# Fitting a nanobody to a DUF3253 surface

The surface this nanobody covers is a largely helical patch, rich in alanine and leucine and bordered by loops, on a bacterial DUF3253 domain-containing protein.

Target sequence: MHPSDPQIEAALLALIAQRGHRASACPSEVARALSPDDWPVLMPRVRQVAGQLAQSGMLDISQGGQSVSPSTLPHGPWKGPIRVRLPRAT

Starting nanobody: QVQLQESGGGLVQAGGSLRLSCAASGSIPSNAVMGWYRQAPGKQRELLASITGSGRTNYADSVKDRFTISRDNAKNTVYLQINSLKPEDTAVYYCNSSSINSGGSFLNYWGQGTQVTVSS

The predicted pose of the binder on its target:
């Protein structure tokens, strides 16, 4: 069975909480945890769900060391590596 | 094993409020993120609010002015206060506990859900 979007959401939240407010994490850790035998196939969905969470204020995304604004998040596929982290103060 | 049981749902008039509860029947890991989700008929389950083990809360933008997540560690219970309810809030509301252990394994628990129905 393929992981659902809510399962991916829950895993992303657990990952950033585990890392704490001072660190970011690679979303591939979620894919590896949910689908260890074919995790690269899951990566586009993991990145898409991370973008949706960022748009709703539930996590922050950075790329190349620079935060990605929720208003500029791509509608299409992500290009290049991203990091996820706990959002700044809410 | 952790089991989660939601309660507090029901039928309510638009503009009303409900307090949902999620009681855990085991020890929740201290680093677990507790979350509230909902699923309306024909739609995907959506994340509404989360609270970390340290008490940090986060909300989906669509609900942040109306919903409040909290926890009572002595009762091993997480709450969602849902105010100013609208018919579009009608859904089954689910509690979630998620953590990643020291070995990198994902531990994920869902409750059975509680129905919230908002009449106009």
């Amino acid at each position: 069975m393929h992981p659902s979007d809510p399962q991916i959401e829950a895993a992303l939240l657990a990952l950033i909480a585990q890392r704490g407010h001072r660190a970011s994490a690679c979303p591939s850790e979620v894919a590896r945890a949910l689908s260890p035998d074919d995790w690269p196939v899951l990566m586009p969905r993991v990145r898409q769900v991370a973008g949706q969470l960022a748009q709703s204020g539930m996590l922050d995304i950075s790329q190349g060391g620079q935060s990605v604004s929720p208003s500029t998040l791509p509608h299409g596929p992500w290009k290049g590596p991203i990091r996820v982290r706990l959002p700044r103060a809410t | 094993q952790v089991q989660l049981q939601e309660s507090g749902g029901g039928l309510v008039q638009a503009g009303g409020s409900l307090r949902l509860s999620c009681a855990a029947s085991g020890s929740i890991p201290s680093n677990a993120v507790m979350g509230w989700y909902r699923q309306a008929p024909g739609k995907q389950r959506e994340l509404l609010a989360s609270i970390t083990g340290s008490g940090r809360t986060n909300y989906a933008d669509s609900v942040k002015d109306r919903f409040t997540i909290s926890r009572d560690n002595a009762k091993n219970t997480v709450y969602l206060q849902i105010n100013s309810l609208k018919p579009e809030d009608t859904a089954v509301y689910y509690c979630n506990s998620s953590s990643i252990n020291s070995g990198g394994s994902f531990l994920n628990y869902w409750g059975q859900g509680t129905q919230v129905t908002v009449s106009s």

Numbering runs sequentially along each chain, without an antibody scheme. All structures and binding effects here are computer predictions, not laboratory measurements. Each step changes the baseline, the best design so far. Changed residues belong to the binder, and the residues they contact belong to the target.

## CDR2 and the base of CDR3

S50N and N108L change residues that graze the target's L13 and M58, and its Q7 and A10, respectively. Is the pair predicted to benefit binding? No, it is inconsequential, and the baseline stays. L108 sits closer against Q7 and A10, but the binder's V33 loses L13, so gains and losses may cancel.

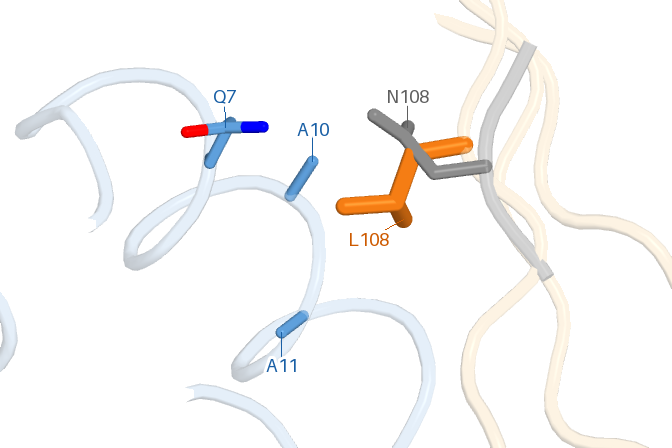
N108L beside Q7, A10 and A11, with the old side chain gray, the new one orange and target residues blue. Dashes in these pictures mark polar contacts in a single prediction; the text follows the consensus of the predictions, so the two can differ.

N58D adds a charge to a residue resting on the target's M58 and P87. Is this variant a poorer binder in the model? Yes, far poorer, with no reliable placement. Burying a carboxylate against these nonpolar neighbors is probably costly.

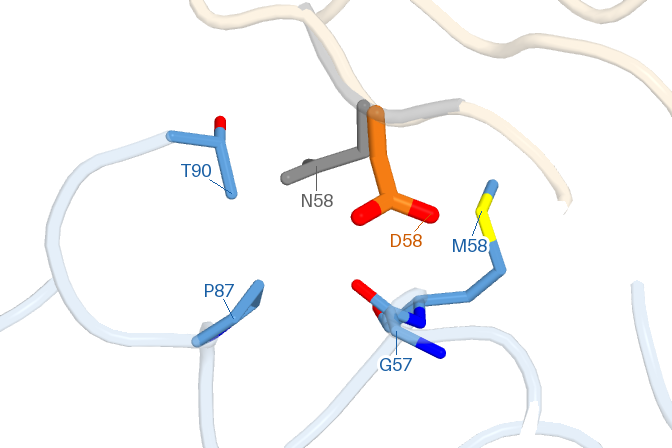
N58D laid onto the earlier pose, near G57, M58, P87 and T90.

N96I replaces an asparagine that brushes the target's A10. Is predicted binding stronger or weaker? Stronger, and this becomes the baseline. I96 only grazes L13, but the binder's R45 gains a salt bridge to E9 and its V33 reaches A14. The nonpolar side chain may help its neighbors settle against the helix.

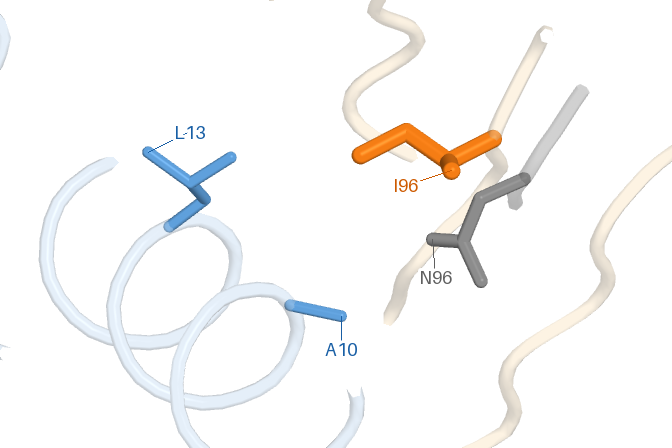
N96I near the target's A10 and L13.

I96V and G104T alter light contacts with the target's L13 and A33, respectively. Does the model find them beneficial? No, they are detrimental. Neither new residue holds a steady contact, and the salt bridge to E9 disappears. A shorter side chain at 96 or lost glycine flexibility could be responsible.

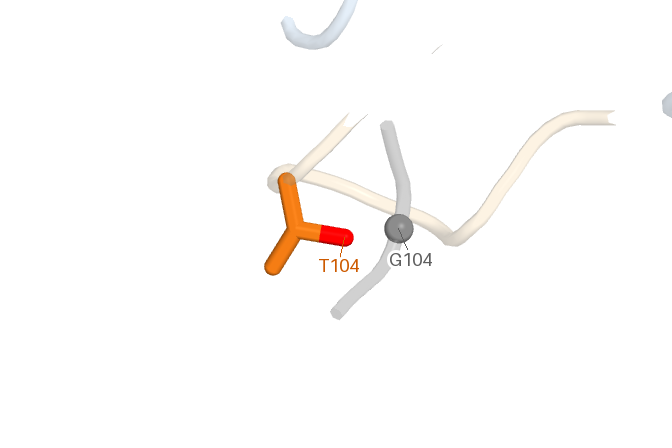
G104T, with no target residue close enough to draw.

## CDR1, CDR2 and CDR3 along the first helix

S98Y replaces a serine that lies against the target's A10 and hydrogen-bonds to its backbone, while N108W replaces an asparagine skimming Q7 and A10. Should we expect a poorer binder? Yes, a much poorer one, which the model cannot place with confidence. Two large rings may overcrowd the helix face.

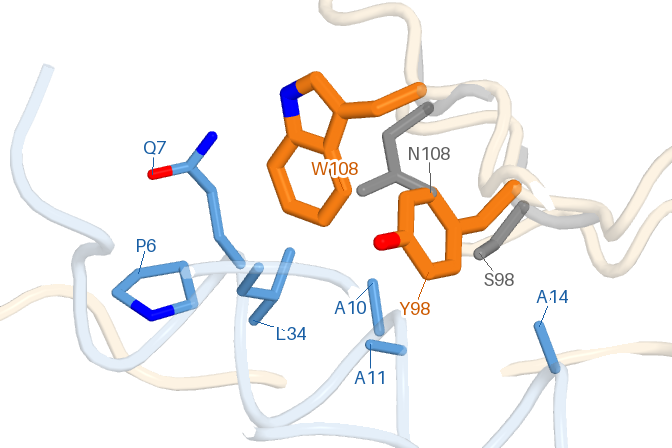
S98Y and N108W with P6, Q7, A10, A11, A14 and L34.

V33F enlarges a valine touching the target's L13 and A14. With it, R56I removes an arginine that meets H21 and hydrogen-bonds to P87's backbone. Is the modelled binder stronger or weaker? Weaker. F33 keeps only L13, and I56 keeps H21 but loses the hydrogen bond. Either loss could matter.

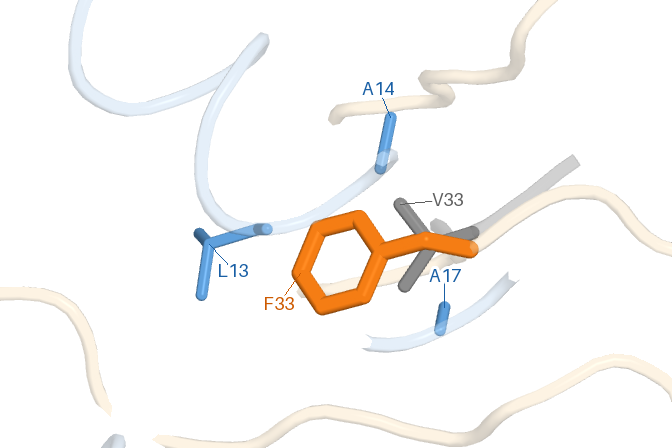
V33F facing the target's L13, A14 and A17.

S50T alters a faint contact with the target's M58, and S98R replaces the serine against A10. Can these count as a predicted benefit? No, they are severely detrimental, leaving no dependable pose. Bulk at 98 is again a suspect, though S50T may contribute.

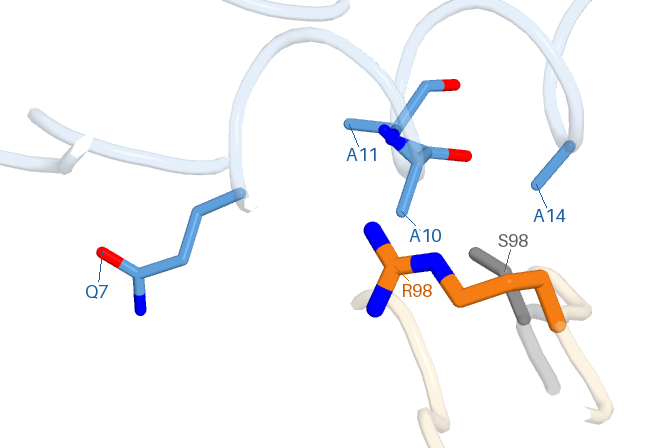
S98R near the target's Q7, A10, A11 and A14.

S98V changes that same serine against A10, with no accompanying change. Is the variant computed to bind more poorly? Yes. Valine touches A10 and A14 without the hydrogen bond, while the binder's V33 loses A14 and its T52 loses A17. Even a small branch may prop neighbors away from the helix.

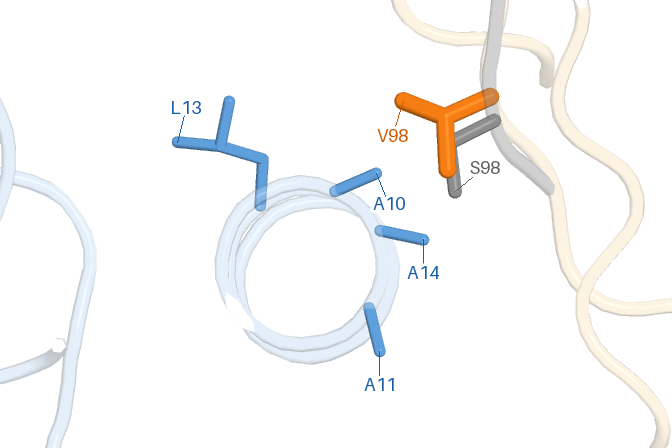
S98V with the target's A10, A11, L13 and A14.

S54E changes a residue without a steady target contact, and N108E changes the one grazing Q7 and A10. Is stronger or weaker binding expected? Stronger, and both join the baseline. E108 lies against Q7 and A10 and hydrogen-bonds to A11's backbone, while E54 stays free. The contacts point to 108, but the pair is not separated.

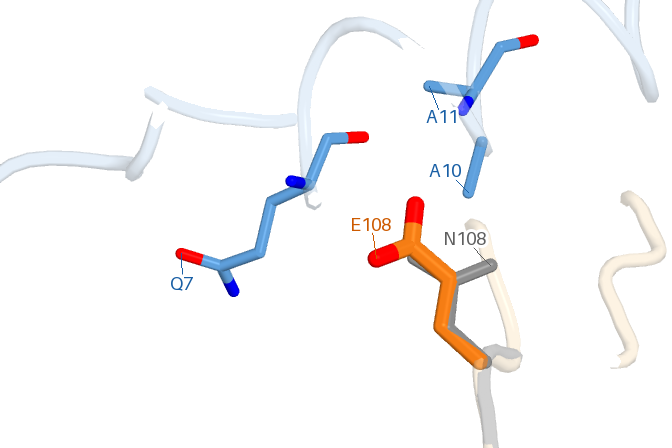
N108E beside the target's Q7, A10 and A11.

## CDR3 between the helices, and its neighbors

T57A changes a residue with no steady contact, and I100F enlarges one resting on the target's Q18. Does the prediction show a benefit? No, a detriment. F100 reaches A11, A14, L15, Q18, V30 and A33, but the pose shifts and the E9 salt bridge breaks. The ring may win contacts by displacing the rest of the binder.

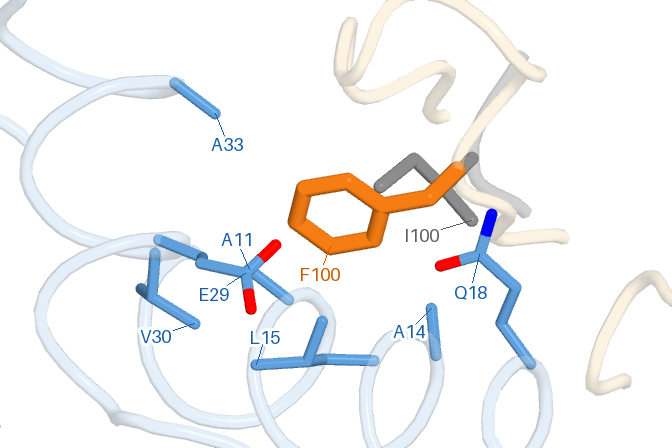
I100F among A11, A14, L15, Q18, E29, V30 and A33.

V33F and I100F together replace residues touching the target's L13 and Q18, respectively. Is this a poorer binder by prediction? Yes, by a wide margin. Both rings find contacts, F33 with L13 and A14 and F100 between the helices, yet the binder's R45 loses P6 and E9. Their combined bulk probably unseats the framework.

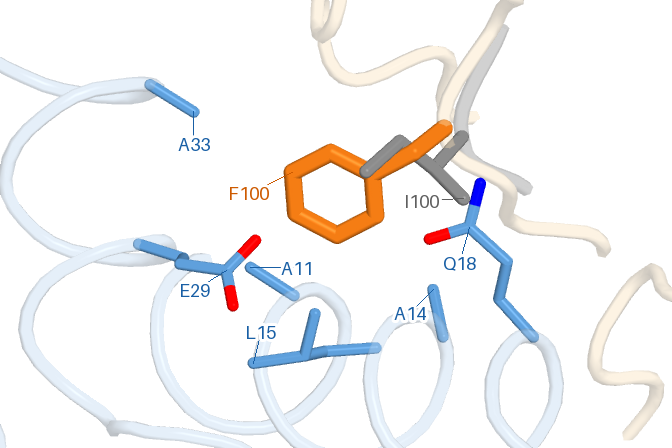
I100F with A11, A14, L15, Q18, E29 and A33.

I96N restores asparagine where isoleucine grazes the target's L13, and S98A trims the serine bonded to A10. Does computed binding strengthen or weaken? It weakens. N96 brushes A10, A98 touches it without a hydrogen bond, and the E9 salt bridge goes. Undoing the earlier gain at 96 is a plausible cause.

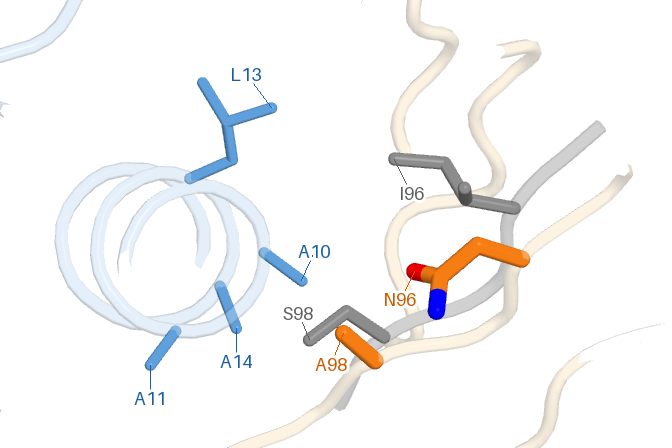
S98A and I96N near A10, A11, L13 and A14.

F106L shrinks a residue lying against the target's A11, A14, V30 and A33. Is it beneficial in the model? No, it is inconsequential and is not kept. Leucine meets A11 and L34, and the binder's V33 regains A14, suggesting that the ring is dispensable.

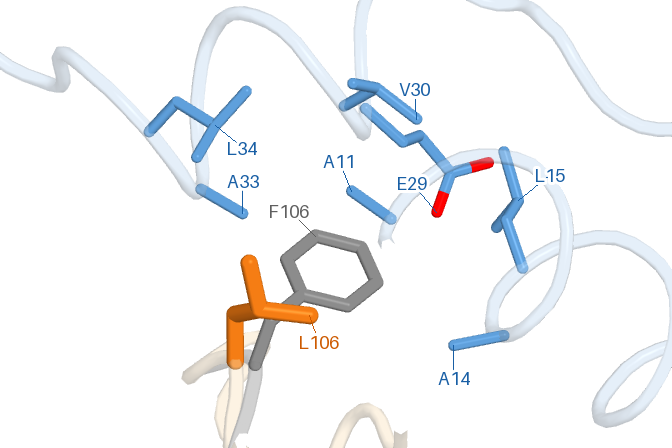
F106L among A11, A14, L15, E29, V30, A33 and L34.

S98A and F106L now combine, removing the hydroxyl bonded to the target's A10 and the ring between its helices. Is the predicted binder poorer? No, it is better, and both changes are kept. A98 touches A10, L106 covers Q7, A10, A11 and L34, and the binder's V33 gains A14 and A17, although the E9 salt bridge is lost. Since F106L alone is neutral, alanine appears to help in this setting, perhaps by allowing a closer approach.

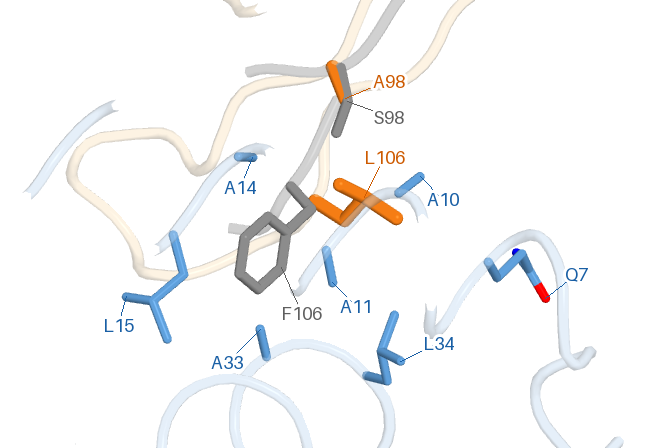
F106L and S98A with Q7, A10, A11, A14, L15, A33 and L34.

## Around the rim

L106S replaces the leucine covering the target's Q7, A10, A11 and L34. Is modelled binding stronger or weaker? Neither, so leucine stays. S106 touches A33 and L34 and forms a backbone-to-backbone hydrogen bond with A33, which may offset the lost nonpolar contact.

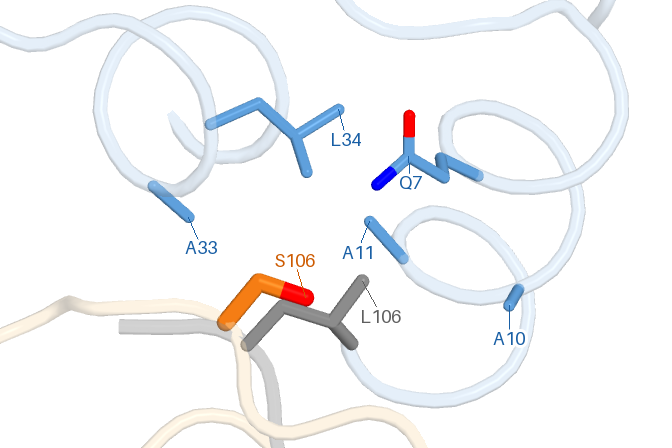
L106S near Q7, A10, A11, A33 and L34.

R56K replaces the arginine at the target's H21 and P87, and L106D puts a charge in place of that same leucine. Is a benefit predicted? No, they make little difference and are dropped. D106 has no steady contact, and K56 forms a salt bridge with D37. The pose differs, however, so this says little about the original site.

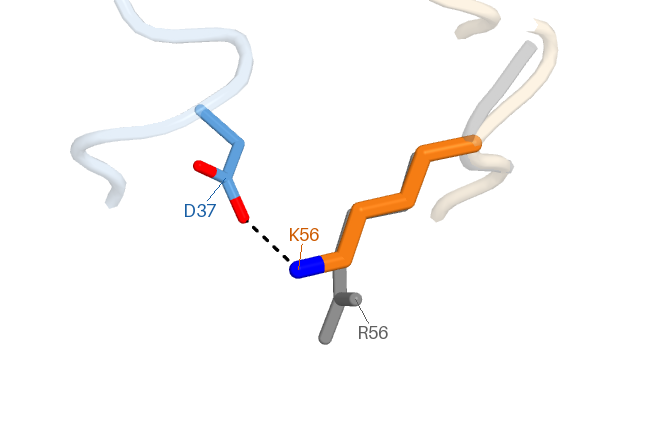
R56K near the target's D37, with the old binder laid onto the new pose.

N31H changes a CDR1 residue leaning on the target's Q18. Is a poorer binder expected? No, an equivalent one, and the baseline holds. Histidine keeps the contact, so either polar side chain seems to serve.

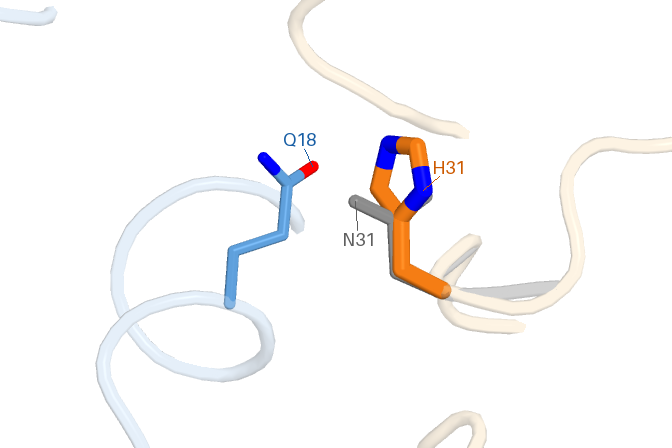
N31H beside the target's Q18.

T57A alters a residue without a steady contact, while E108Y replaces a glutamate now hydrogen-bonded to the target's Q7. Is the computed binding stronger or weaker? Stronger, and both are carried forward. Y108 spreads over P6, Q7 and A10, and the binder's R45 regains its E9 salt bridge. The ring plausibly suits this end of the helix, though A57 may contribute.

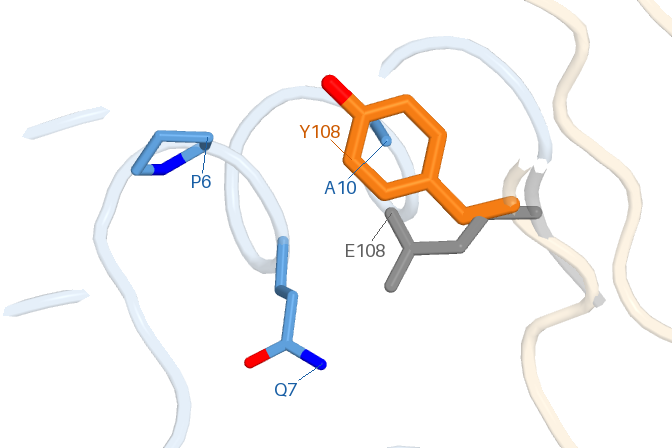
E108Y against the target's P6, Q7 and A10.

V33F, by itself, enlarges the valine now touching the target's L13, A14 and A17. Does the model count it as beneficial? No, it is detrimental. F33 retains only L13, and the binder's Y108 loses P6. The ring seems too large for the space valine fills.

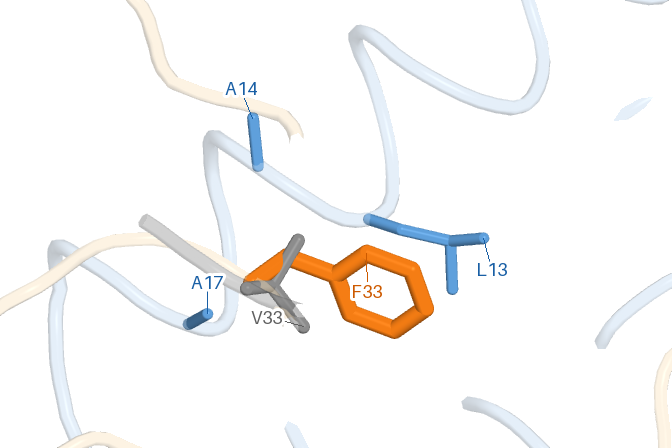
V33F facing the target's L13, A14 and A17.

## What this target wants

The best design carries S54E, T57A, N96I, S98A, F106L and N108Y relative to the start. It is predicted to bind far better, with a confidently modelled interface.

Final nanobody: QVQLQESGGGLVQAGGSLRLSCAASGSIPSNAVMGWYRQAPGKQRELLASITGEGRANYADSVKDRFTISRDNAKNTVYLQINSLKPEDTAVYYCISASINSGGSLLYYWGQGTQVTVSS

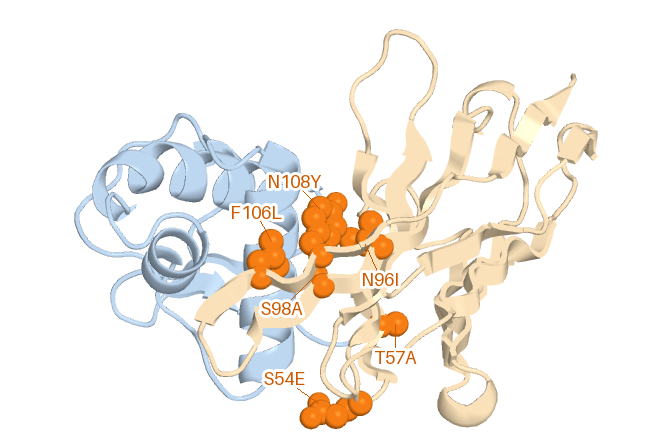
The final complex, with the target pale blue, the binder pale orange and side chains that differ from the start as orange spheres.

The predictions favor compact side chains against the target's first helix: the binder's A98 on A10, V33 on L13, A14 and A17, and I100 on A14 and L15, with nonpolar I96 nearby. A ring fits at 108, where tyrosine covers P6, Q7 and A10. Positions 31 and 106 are more forgiving.

The binder's framework contributes too, with L47 against L13 and M58, and R45 forming a salt bridge with E9 that appears helpful but not essential. Along the target's loops, the favored design keeps the binder's R56 hydrogen-bonded to P87's backbone and its neutral N58 against that proline.

The predictions argue against aspartate at binder position 58, anything larger than serine at 98, and phenylalanine at 33 and probably 100. Extra contacts appear worthwhile only when the rest of the binder stays seated.